The starting design is a 63-residue minibinder with three helices, set against an SRPBCC family protein from Gammaproteobacteria. The target sequence may be just one domain of that protein.

Target: MHKIVVSTVANVSMEQAWARLSDLSQAHQYVPDLTGTEITTENKQGVGASRYVYSNRAPLIETVTEWHEGQGFKLKLHNDQDDTVPPLFTRATFEYALQAEGEQQTRLTNTFEFEMKWGAFGNLLIKLAKPQVRALQEQIVAGQRLYYETGNKAPRDDVVALLKAGAVDGH

Starting design: MSEEERELRERFKELVKRLYEKFNGPGAKMSEEAAEEVLEFFDNYFNDEAEEEFVRRVEKALR

Backbone model:
């Protein structure tokens, strides 16, 4: 079991953050390298809602497994509709969580949990890749903050500047 | 795919196979199919900068 937790505080109300986060069609506004998002299920929110996230690579599928109205949700990551996990993962889940810290301050906390194929060797591979996995997670939560605050996808330079300022906490 | 890209992909797989042998001890061999699966994972989920940093960390671990 591997777990990466990142967080930052966005200068928006919890209601404003939730309005942005709960629109499942918008992952490409804050996840680096995504070019599009397409909800594929009739329900657009809640448990069982599912989406393709597009890049220059094979699409990844994200399916809601937990929905906490106004507060967050949890996704499973998979490659196809029969629940096949990406090549080296045996399980991969991503959780978005919001917590009010003031009237116009909302803490965004993202948790990426995963298990690796091939036992101890898979764990070695991911240990060597962990800084890159963490960097991606930090970019996502920084991108979320900037997207929520401005209403637009942030330029890469703005995301980098936020990270250099130490605005993102990680574990 | 260019010849340069093919050579880089073969180099990546060779490094992963060497890491496997070092980790599991003399005589342990990773199959070509398994090495290809590692390459596919990195191709699908990491950008070029992240892959290059991973390669550097593998090379350090092999020393």
């Amino acid at each position: 079991m591997h777990k990466i937790v990142v967080s930052t505080v966005a200068n928006v109300s919890m209601e404003q953050a939730w309005a942005r986060l709960s629109d499942l069609s918008q992952a490409h506004q804050y996840v680096p390298d995504l070019t599009g998002t397409e909800i594929t299920t009739e329900n657009k929110q809640g448990v069982g809602a599912s989406r393709y996230v597009y890049s220059n690579r094979a699409p990844l599928i994200e399916t809601v497994t937990e929905w906490h109205e106004g507060q967050g949700f949890k996704l499973k990551l998979h490659n196809d509709q029969d629940d096949t996990v990406p090549p080296l993962f045996t399980r991969a889940t991503f959780e978005y969580a919001l917590q009010a810290e003031g009237e116009q301050q909302t803490r965004l906390t993202n948790t990426f949990e995963f298990e690796m194929k091939w036992g101890a060797f898979g764990n070695l591979l991911i240990k060597l890749a962990k800084p890159q996995v963490r960097a991606l997670q930090e970019q996502i939560v920084a991108g979320q903050r900037l997207y929520y605050e401005t209403g637009n996808k942030a330029p890469r330079d703005d995301v980098v500047a936020l990270l250099k300022a130490g605005a993102v906490d990680g574990h | 795919m260019s010849e340069e890209e093919r050579e880089l992909r073969e180099r990546f797989k060779e490094l992963v196979k060497r890491l496997y042998e070092k980790f599991n001890g003399p005589g342990a061999k990773m199959s070509e199919e398994a090495a290809e699966e590692v390459l596919e994972f990195f191709d699908n989920y990491f950008n070029d900068e992240a892959e290059e940093e991973f390669v550097r960390r593998v090379e350090k671990a092999l020393r």

The binder's first and third helices lie against a largely hydrophobic helical stretch of the target, from Ala120 to Val133. Its second helix also reaches the target loops carrying Pro87, Leu88, Phe89, Lys117 and Trp118. All structures and changes in binding described here are computational predictions, not experimental observations. Each step makes one substitution in the running best, which is initially the starting design.

E37D, in the binder's second helix, is expected to hurt. Glu37 packs against the target's Leu88, Lys117 and Trp118 and forms a salt bridge with Lys117. The shorter Asp keeps the bridge and Trp118, but exchanges the remaining packing for Pro87. Charge alone is evidently not enough, and reach probably matters too.

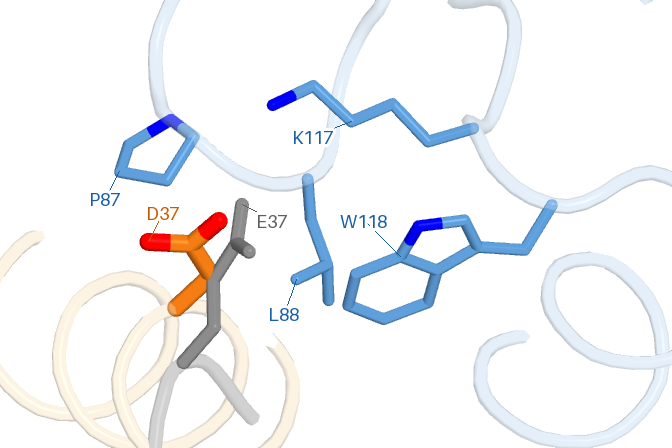
E37D beside Leu88, Lys117 and Trp118, with the old side chain in gray, the new one in orange and target residues in blue. Throughout, dashed lines are the polar contacts of just the one model drawn; the discussion ignores those that don't recur across predictions.

F41I gives a poorer predicted binder. Phe41, one turn further along, rests on the target's Leu88 and Phe89. Ile keeps Phe89 and finds Met116 but leaves Leu88, while binder Glu37 loses its packing on Lys117 and Trp118. A branched side chain seems to fill this site less well than a flat ring.

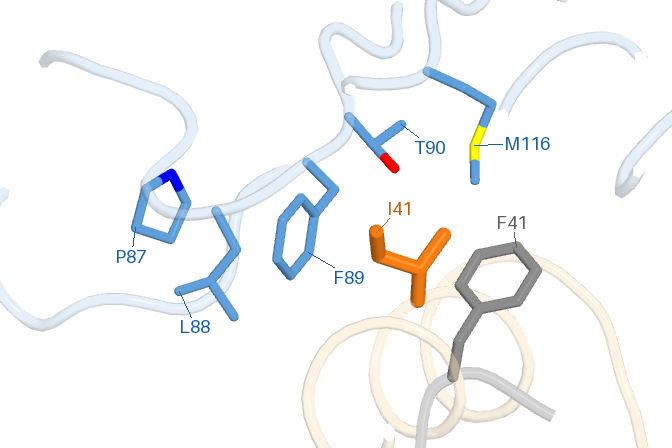
F41I with the target's Leu88, Phe89 and Met116.

A50E, in the third helix, is also expected to hurt. Like Ala, Glu packs on the target's Gln132, and it adds a backbone hydrogen bond there. However, binder Glu53 loses Gln132, and binder Glu49 loses its salt bridge to target Arg156. The larger residue may unsettle its neighbours.

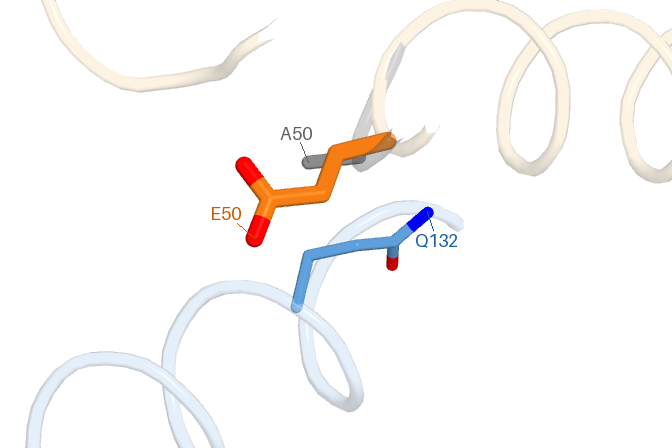
A50E next to the target's Gln132.

With F41L, the design is a much poorer predicted binder. No reliable bound arrangement emerges, so there are no new contacts to compare with the ring's packing on target Leu88 and Phe89. Hydrophobicity alone appears insufficient here.

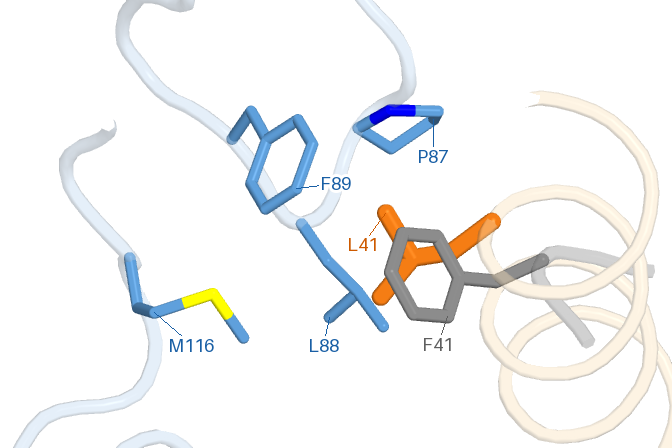
F41L with the target's Pro87, Leu88 and Phe89.

Y45V is expected to hurt. Tyr45, in the second helix, covers the target's Leu60, Pro86 and Pro87 and hydrogen-bonds to Asn79. Val touches only Phe89, probably because it lacks both the ring's span and its hydroxyl.

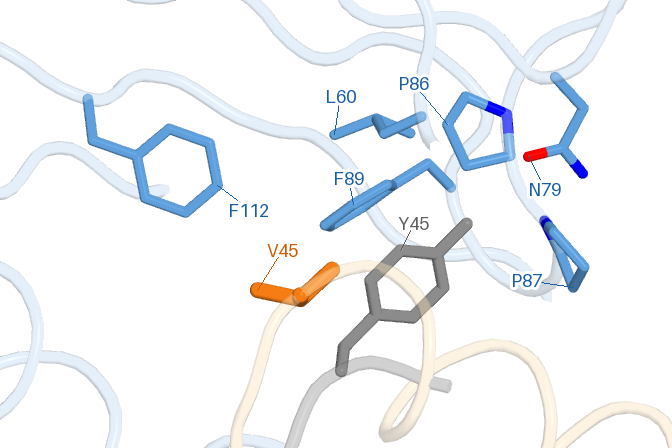
Y45V among the target's Leu60, Asn79, Pro86, Pro87 and Phe89.

N44Q makes a better predicted binder. Asn44, also in the second helix, only grazes the target's Arg57 and Pro87. Gln hydrogen-bonds to the backbone of target Ala58 and packs on Leu60, so the extra methylene seems to bring the amide within reach of a partner. This design becomes the running best, and Gln44 is carried forward.

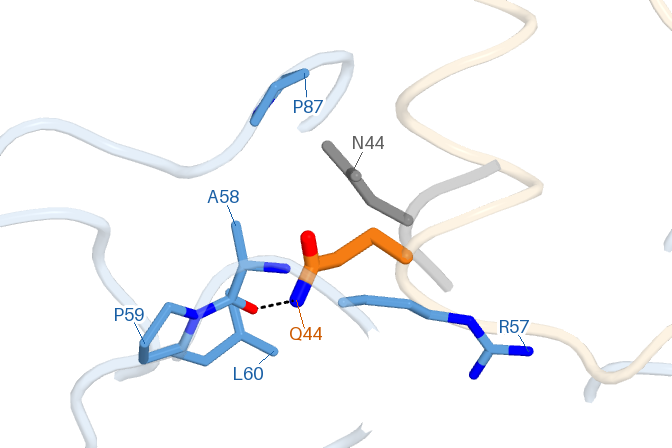
N44Q near the target's Arg57, Ala58, Leu60 and Pro87.

L19V is expected to hurt badly. From the first helix, Leu19 packs against the target's Phe121, Leu124 and Leu128. Val hardly reaches Phe121 and Leu124 and misses Leu128, which likely leaves a gap in the hydrophobic patch. Binder Gln44 also loses its bond to Ala58.

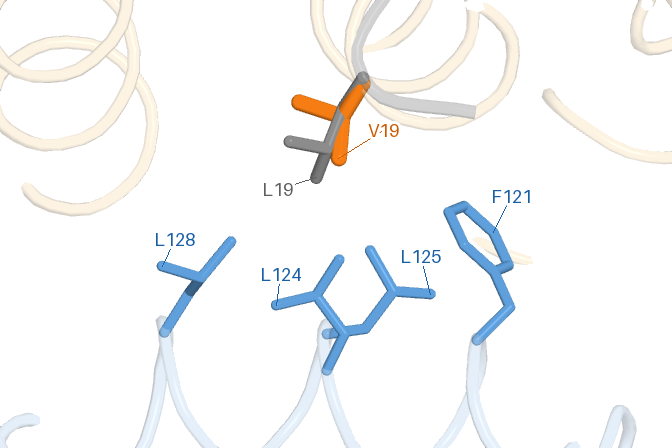
L19V facing the target's Phe121, Leu124 and Leu128.

E37P yields a far poorer predicted binder, and its placement on the target is too uncertain to read. Pro cannot replace Glu's salt bridge to target Lys117. It also lacks a backbone amide hydrogen and may distort the second helix.

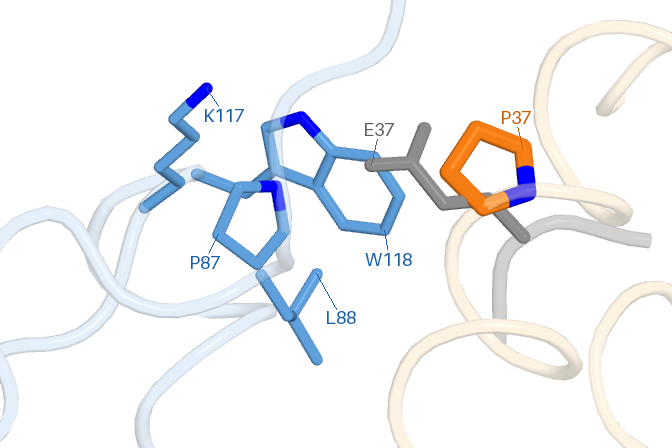
E37P with the target's Leu88, Lys117 and Trp118.

Y20V is expected to hurt considerably. Both Tyr and Val pack on the target's Phe121, so the local contacts do not explain the size of the loss. Binder Leu19 does come off Leu128, and Gln44 loses its bond to Ala58, suggesting that the ring helps seat the binder as a whole.

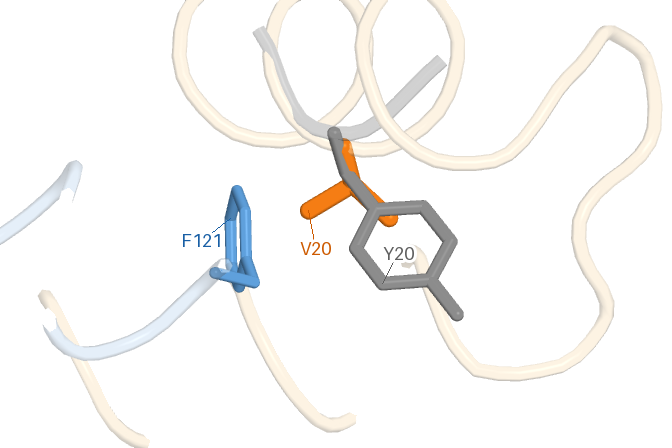
Y20V against the target's Phe121.

F41V leaves a much poorer predicted binder. In the running best, Phe41 touches the target's Pro87, Leu88, Phe89 and Ile126, whereas Val retains only Phe89. The salt bridge from binder Glu37 to Lys117 also goes. Since Ile, Leu and Val all fall short, the site appears to need the breadth of the ring.

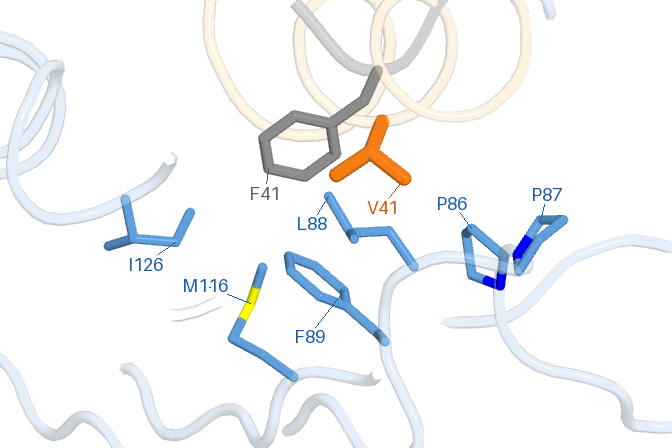
F41V among the target's Pro87, Leu88, Phe89 and Ile126.

N24Y is expected to help. Asn24, in the first helix, merely brushes the target's Phe121, while Tyr packs against it. Binder Val16 now meets Phe121 too, and Gln44 gains a backbone hydrogen bond with target Arg57. Enclosing the target's ring more fully is a plausible source of the gain. The running best now carries both Gln44 and Tyr24.

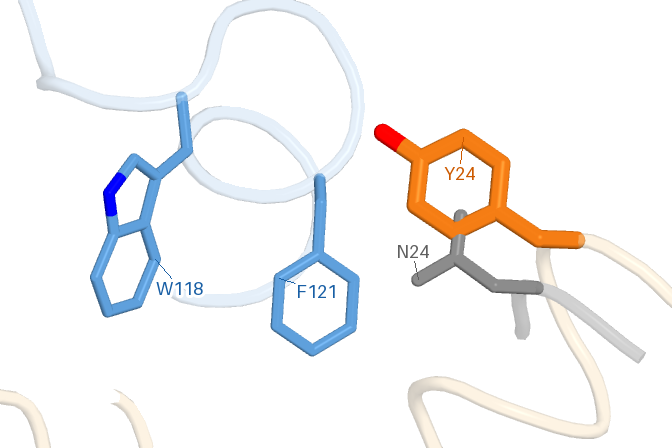
N24Y beside the target's Trp118 and Phe121.

V16S produces a far poorer predicted binder. Val16 packs on the target's Phe121, but the small, polar Ser scarcely meets it, presumably weakening the hydrophobic enclosure. Further away, binder Phe54 loses Ala129, and Gln44 loses its bond with target Arg57.

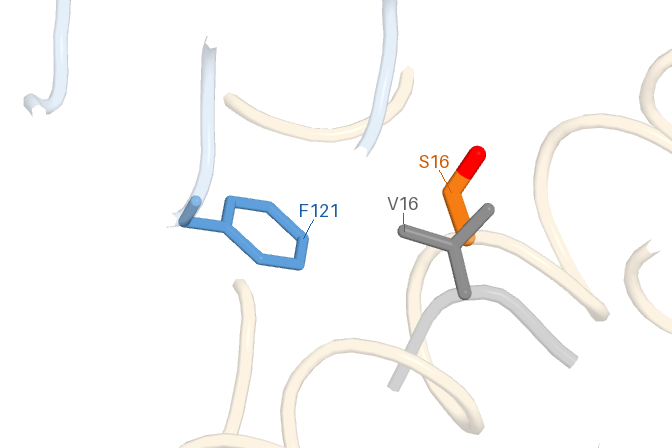
V16S with the target's Phe121.

F46L is expected to hurt. Phe46, in the loop after the second helix, lies on the target's Gln132 and Val133. Leu holds only Val133, and binder Val16 and Glu37 lose Phe121 and Leu88, respectively. The ring probably spans this surface better.

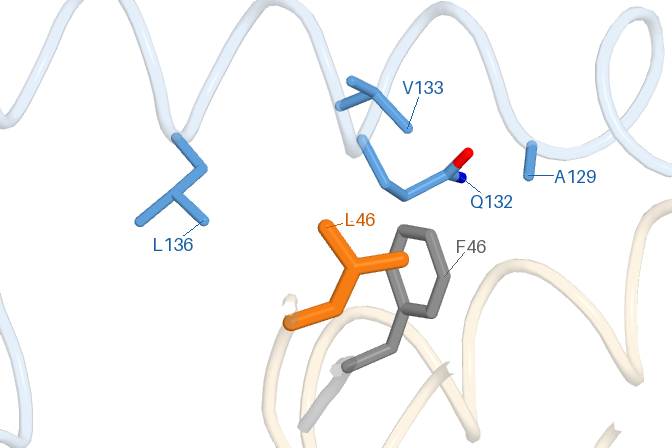
F46L near the target's Gln132 and Val133.

E37M is a poorer predicted binder than the running best. Met keeps the target's Trp118 but gives up Leu88 and Lys117, including the salt bridge. New bridges from binder Asp43, Asp48 and Glu51 to target Arg57 do not compensate. Taken with the Asp and Pro results, this suggests that Glu's length and charge both count.

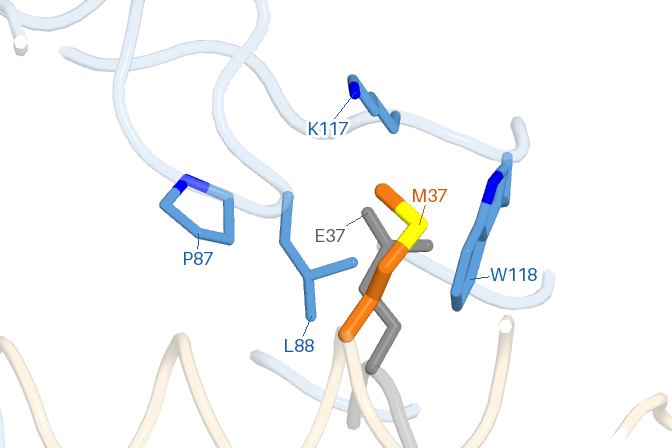
E37M beside the target's Leu88, Lys117 and Trp118.

F54Y, in the third helix, is expected to hurt. Tyr preserves Phe's packing on the target's Leu128 and Ala129 and adds a hydrogen bond to the Leu125 backbone. Yet binder Arg57 loses its packing on Leu128, and Val16 leaves Phe121. Accommodating a hydroxyl in this nonpolar spot may cost more than the bond returns.

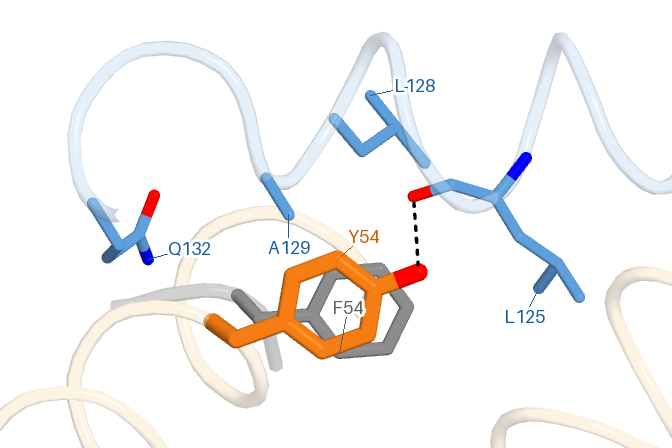
F54Y with the target's Leu125, Leu128 and Ala129.

V38Y results in a much poorer predicted binder. Tyr keeps Val's contacts with the target's Leu88, Trp118 and Leu125 and adds Phe121. However, binder Met30 and Ala34 both lose Trp118, and Leu19 loses Leu124. The bulky ring probably wedges the surrounding surfaces apart.

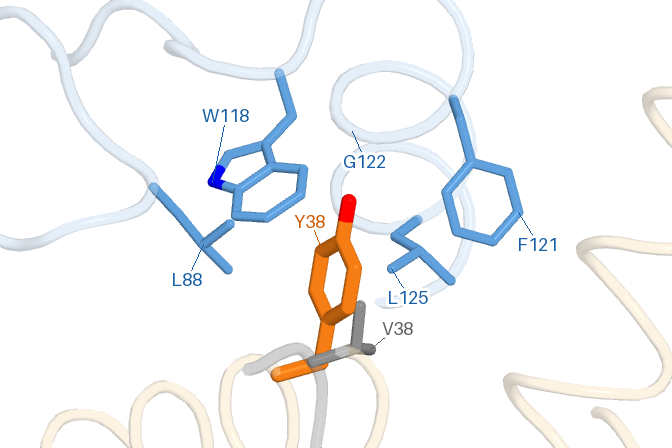
V38Y among the target's Leu88, Trp118, Phe121 and Leu125.

A50R is expected to hurt severely. Arg keeps Ala's contact with target Gln132, reaches Leu136 and hydrogen-bonds to Gln139. Meanwhile, binder Val16 loses Phe121, and Gln44 loses its bond with target Arg57. Long side chains of either charge fare worse than Ala, perhaps because they shift how the binder sits.

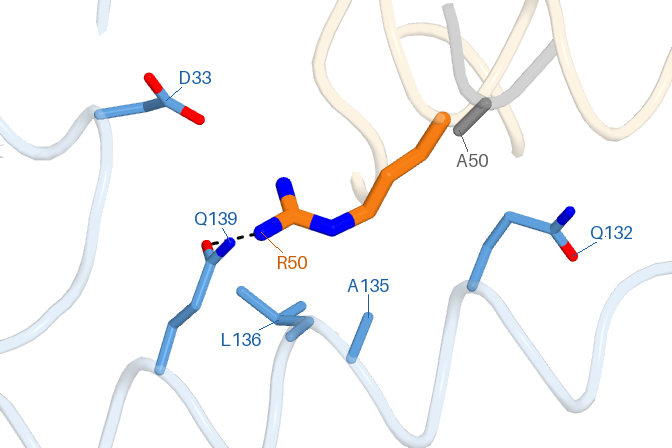
A50R with the target's Gln132, Leu136 and Gln139.

F23S makes a far poorer predicted binder. Phe23, in the first helix, covers the target's Ala120, Phe121 and Leu124. Ser makes only glancing contact with the latter two, and likely leaves this hydrophobic surface exposed.

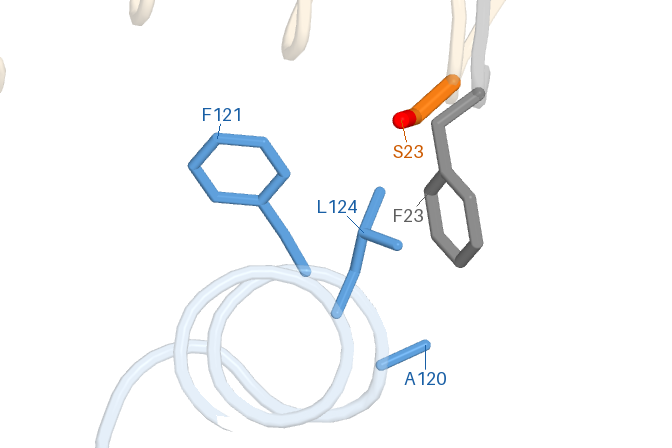
F23S facing the target's Ala120, Phe121 and Leu124.

The best design overall combines N44Q and N24Y. It is a far better predicted binder than the starting design, and its interface is modelled with confidence.

Final design: MSEEERELRERFKELVKRLYEKFYGPGAKMSEEAAEEVLEFFDQYFNDEAEEEFVRRVEKALR

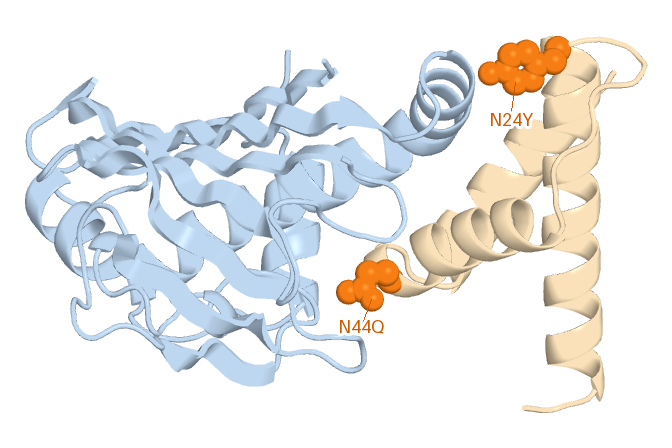
The whole final complex, with the target in pale blue, the binder in pale orange and the side chains that differ from the start as orange spheres.

For this target, the predictions favor a close hydrophobic enclosure of Phe121 and its helical neighbours. On the binder, that means Val16 and Leu19 together with aromatic rings at positions 20, 23 and 24. They also favor Phe41 against the target's Pro87 to Phe89 loop, Tyr45 beside it, Phe46 on Gln132 and Val133, and Phe54 on Leu128 and Ala129. The preferred polar residues are those long enough to meet their partners: Glu37 for target Lys117, and Gln44 for the backbone of target Ala58.

The predictions argue against shrinking the hydrophobic contacts, exchanging the tested rings for aliphatic side chains, or placing proline at position 37. Binder positions 38 and 50 appear best kept small, as Val and Ala, and position 54 without a hydroxyl. Extra hydrogen bonds, or salt bridges to target Arg57, turn up in several poorer designs and are no sign of progress by themselves. Both predicted gains come from enlarging a residue that was only just in contact, while the main packing stays in place.